# A nanobody against a bacterial cyclophilin-like domain

The starting design was a nanobody that sat against a bacterial cyclophilin-like domain-containing protein, using all three CDRs and part of its framework. The structures and binding outcomes described here are all predictions, with no affinity measurement behind them.

Target: MKADMRIKSDVYSITLNNTKAAKDFAAMMPITLTLEDYAGSEKISDLPSRLDRSDSPAGTDAKKGDIAYYAPWGNIALFYGDARFAHGLVALGKIDEGSKMLSLYGNRFEATFEISE

Starting nanobody: EVQLVESGGGVVQPGGSLRLSCAASGFTSINSITYWYRQAAGIERELIAAIDDNGRGRYVDSVKGRFTISRDNSENTMYLQMNSLRAEDTGLYYCARLENADNYFADMSDLDSWGQGTLVTVSS

Residues are numbered sequentially along each chain, not by an antibody scheme. Binder L47, A50, R58 and V60 gathered around target W73, while binder I33 and A101 rested on target Y38. In CDR3, Y104 reached both of those rings and target I44, and F105 lay against target Y70, F79, A83, A86 and L89. Binder R56, R58, D61 and D110 formed salt bridges with target E36, D46, R50 and R84, respectively. Each step mutated the best design so far, called the parent.

## The middle of CDR3

The first step, N103I, was predicted to impair binding. The asparagine had hydrogen-bonded to target E42 and leaned on A83. Isoleucine's branched, nonpolar side chain cannot make that bond, but the variant could not be placed reliably, so the cause stayed uncertain.

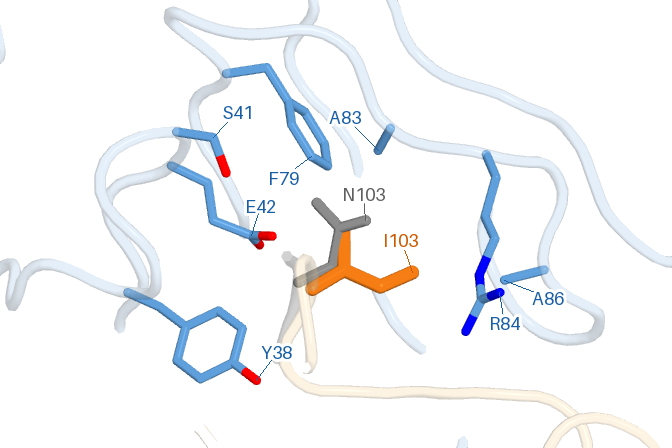
N103I is shown with the old side chain in gray, the new one in orange, and target residues including E42 and A83 in blue. Here and below, any dashes link polar atoms that lie close in one sampled model; the text follows the consensus of the predictions, so the two can differ.

F105Y was predicted to be harmless but no gain, and was not kept. The ring still met target Y70, F79 and L89, exchanged A83 and A86 for E42 and A77, and gained hydrogen bonds to E42 and N75. Those bonds may only have repaid the cost of burying a hydroxyl.

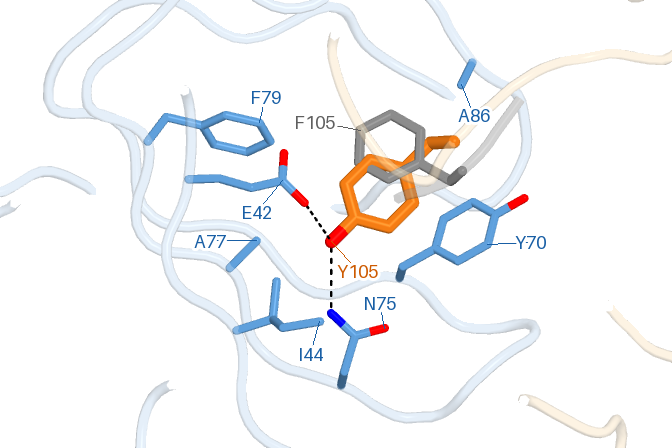
F105Y is shown among target E42, Y70, N75, A77 and F79.

## CDR2 and CDR3 around target Y38 and W73

D52A with Y59H was inferior to the parent by the score. Both CDR2 residues had been marginal, D52 grazing target Y38 and Y59 grazing target P72 and W73. The variant gave no dependable model of the complex, and such light contacts did not explain the loss.

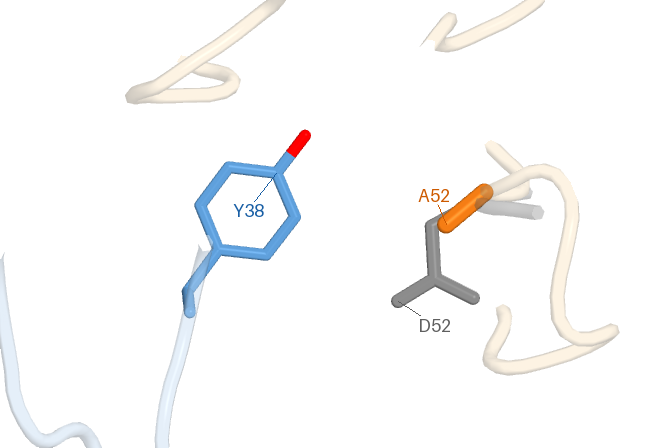
D52A is shown near target Y38, with the variant laid onto the parent's pose.

D52S with Y104F was predicted to improve binding, and this became the parent. S52 stayed at the fringe of target Y38. F104 kept the packing on target Y38 and I44 and the backbone hydrogen bond to E42, while a second backbone bond replaced its packing on W73. Binder N31 also gained a backbone bond to target Y38. Shedding a charge and a hydroxyl could suit this aromatic surface, though neither mutation was tested alone.

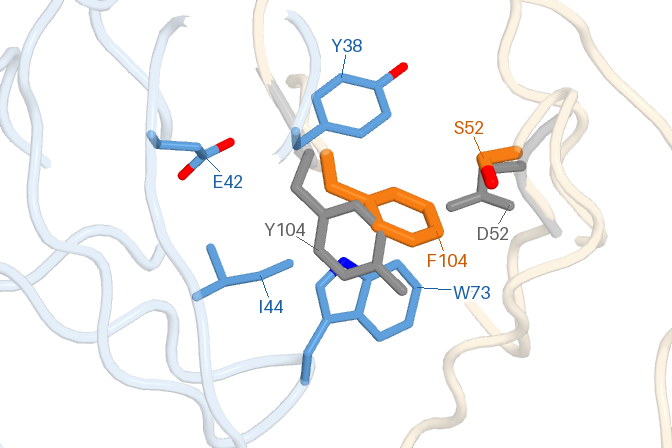
Y104F and D52S are shown with target Y38, E42, I44 and W73.

R58K with D102N was superior by the score, and both were carried forward. Lysine preserved arginine's salt bridge to target D46 and its packing on W73. In CDR3, N102 skimmed target Y38, A39, S41 and E42, as the aspartate had, and binder N31 picked up target A39. Removing a negative charge near target E42 may have helped, but the two contributions could not be separated.

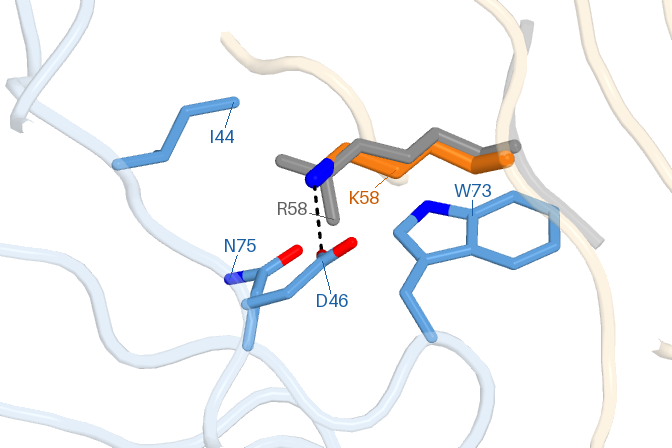
R58K is shown beside target I44, D46, W73 and N75.

F104W was predicted to impair binding severely. Tryptophan retained the packing on target Y38 and I44 and both backbone bonds, and only the contact between binder N31 and target A39 disappeared. That hardly accounted for so large a drop; perhaps the bigger indole strained the fit.

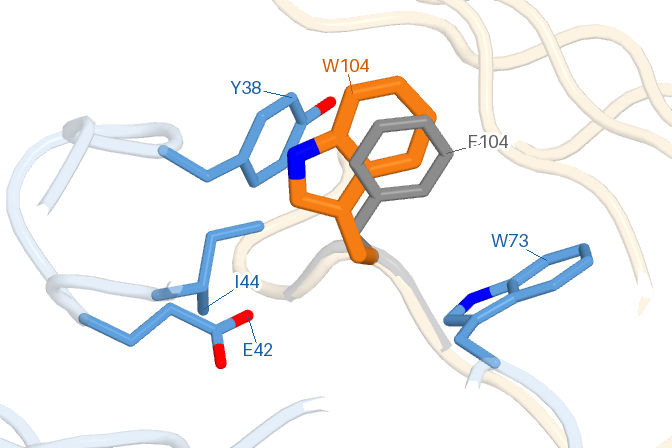
F104W is shown with target Y38, E42, I44 and W73.

## The aromatic residues of CDR3 and CDR1

Combining F105Y with D110W gave a design far inferior by the score. Y105 lost target F79, and W110 lay on target R84 and A86 in place of the salt bridge to R84. The backbone bonds from binder N31 to target Y38 and from binder F104 to target E42 also went. Since F105Y alone had been tolerated, the lost salt bridge was a reasonable suspect, although that earlier test used a different parent.

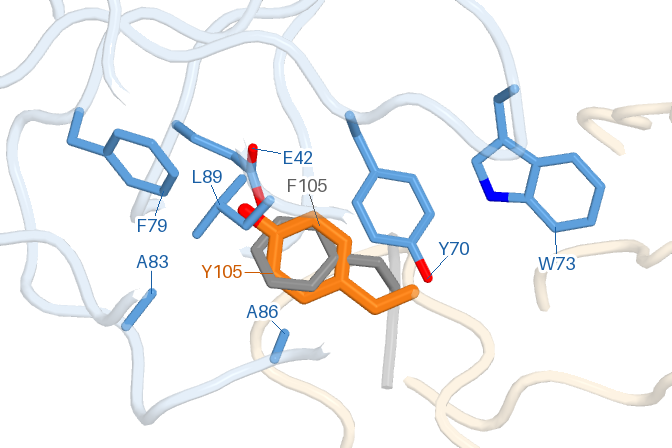
F105Y is shown among target Y70, F79, A83, A86 and L89.

T34M with F104M was predicted to be very harmful. Position 34 in CDR1 had no lasting target contact either way. M104 held only target Y38, giving up I44 and both backbone bonds, and binder N31 and A101 lost their contacts too. A flexible chain probably braced this region less well than a flat ring, though M34 could also have disturbed the nanobody itself.

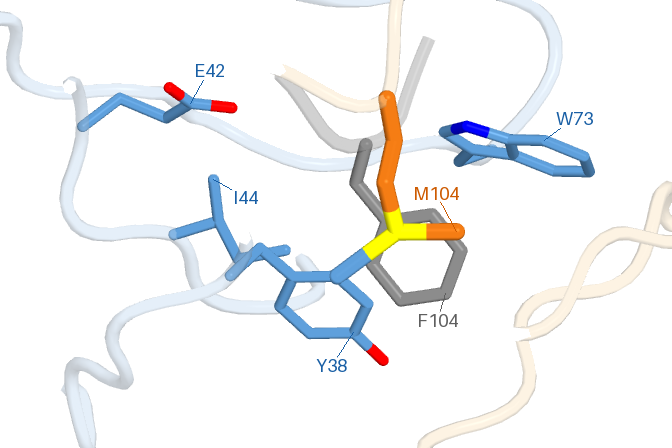
F104M is shown against target Y38, E42, I44 and W73.

Y35F, in CDR1, was predicted to be helpful and joined the parent. Either ring only brushed target W73. Elsewhere, binder N103 regained target A83 and lost its hydrogen bond to E42. The gain belonged to removing one hydroxyl, which may have been poorly satisfied, but the contacts offered no clear explanation.

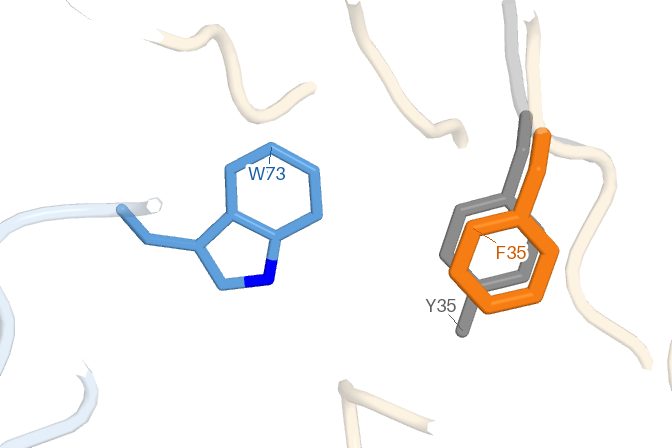
Y35F is shown next to target W73.

## CDR2 and the flanks of the CDR3 aromatic pair

R56Y with Y59F was predicted to impair binding. R56 had lain along target E36 and formed a salt bridge with it, whereas tyrosine settled on target Y38. Position 59 remained peripheral. Losing the charge pair seemed the likelier cause, though it was not isolated.

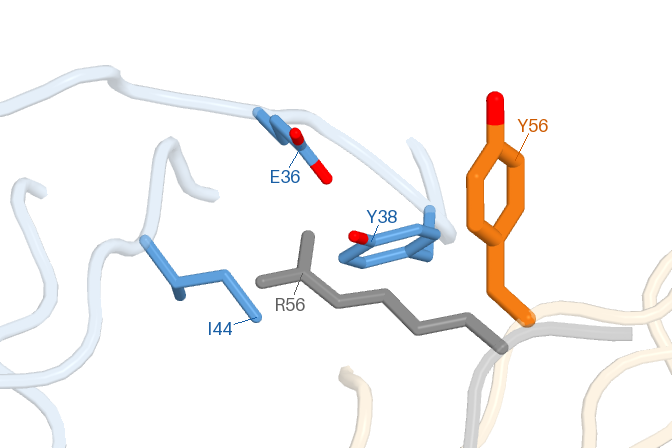
R56Y is shown with target E36, Y38 and I44.

N102Q came out about level by the score, so the parent stayed. Both amides made only glancing contact with target Y38, A39, S41 and E42, which presumably left room for an extra methylene. Binder N103 recovered its hydrogen bond to target E42 without evident benefit.

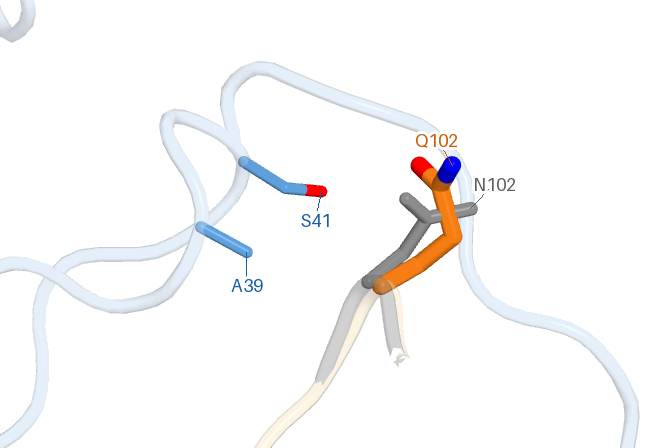
N102Q is shown near target A39 and S41.

A50I with A106R was predicted to be strongly harmful. Binder A50 had sat against target W73, and A106 had just reached target Y70. No trustworthy pose emerged for the variant. Crowding by either larger side chain was plausible, but remained an inference.

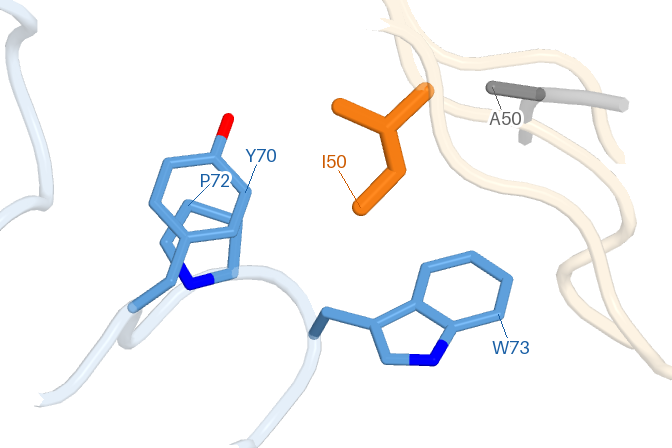
A50I is shown beside target Y70, P72 and W73.

The pair Y59N and N103Y was far inferior by the score. N59 lost its faint hold on the target, and Y103 kept target A83 but not E42. Binder F104 shifted its packing from target I44 to W73, while binder V60 came off that tryptophan. A bulky ring at 103 may have displaced its neighbor, or N59 may have unsettled CDR2.

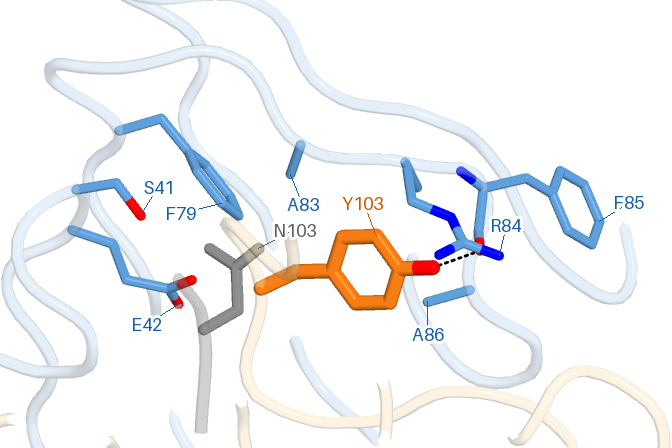
N103Y is shown among target E42, F79, A83 and R84.

R56N with N103S was predicted to be harmful. N56 left target E36 for Y38, and the short serine no longer packed on target E42 and A83. Binder N31 and I33 also lost their hold on target Y38. This was a second decline accompanying loss of the salt bridge to target E36, again with another mutation present.

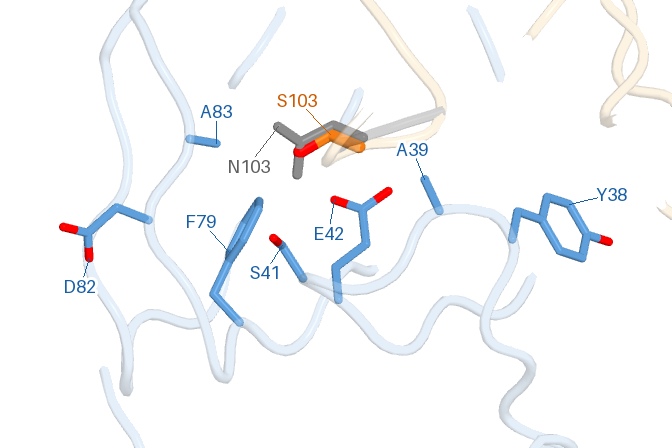
N103S is shown with target A39, S41, E42, F79 and A83.

## CDR2 opposite target D46

I30D with K58Q was predicted to be harmless, with no advantage, and was not retained. Position 30 in CDR1 made no stable target contact before or after. K58 had paired with target D46, packed on W73 and hydrogen-bonded to N75. Glutamine kept the packing and offered target D46 a hydrogen bond, apparently an adequate substitute.

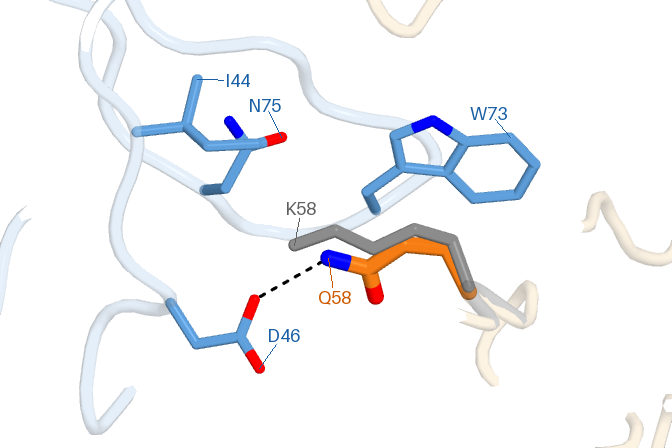
K58Q is shown beside target D46, W73 and N75.

K58E with N103S left the score essentially unchanged, and the parent stood. E58 brought a like charge near target D46 but still lay on W73, while binder R56 formed a salt bridge to target D46 that may have compensated. S103 made only light contacts. Its tolerance here suggested that R56N had been the costlier half of the earlier pair.

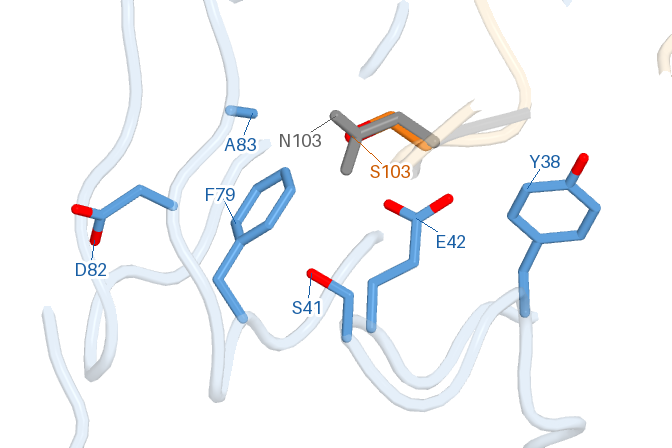
N103S is shown near target Y38, E42, F79 and A83.

## The whole interface

The best design carried Y35F, D52S, R58K, D102N and Y104F. It was far superior to the start by the score, and its interface was modelled with confidence.

Final nanobody: EVQLVESGGGVVQPGGSLRLSCAASGFTSINSITFWYRQAAGIERELIAAISDNGRGKYVDSVKGRFTISRDNSENTMYLQMNSLRAEDTGLYYCARLENANNFFADMSDLDSWGQGTLVTVSS

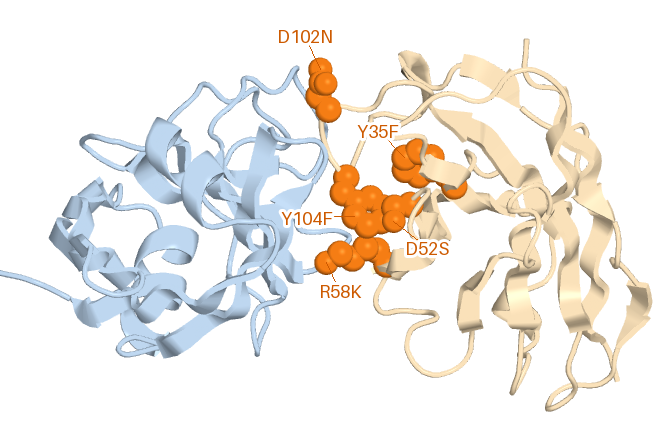
The final complex is shown with the target in pale blue, the binder in pale orange, and side chains that differ from the start as orange spheres.

The predictions favored an aromatic pair in CDR3: phenylalanine at 104 against target Y38 and I44, and phenylalanine at 105 against target Y70, F79, A86 and L89, where tyrosine alone was tolerated. Binder L47, A50, K58 and V60 surrounded target W73, with phenylalanine preferred to tyrosine nearby at binder position 35. Every residue tried at 58 kept that packing, and a positive charge there appeared dispensable.

Around this core, the favored designs kept binder R56 opposite target E36, binder D110 opposite target R84, and small or moderate polar residues at 52, 102 and 103. The links from binder D61 to target R50 and binder D107 to target H87 persisted but went untested. The clearest things to avoid were tryptophan at 104 and isoleucine at 103. Paired mutations also argued, less directly, against methionine at 104, tyrosine at 103, bulk at 50 and 106, and giving up the salt bridges at 56 and 110. Every pair that replaced binder Y59 also fared worse, so the predictions favored leaving it alone.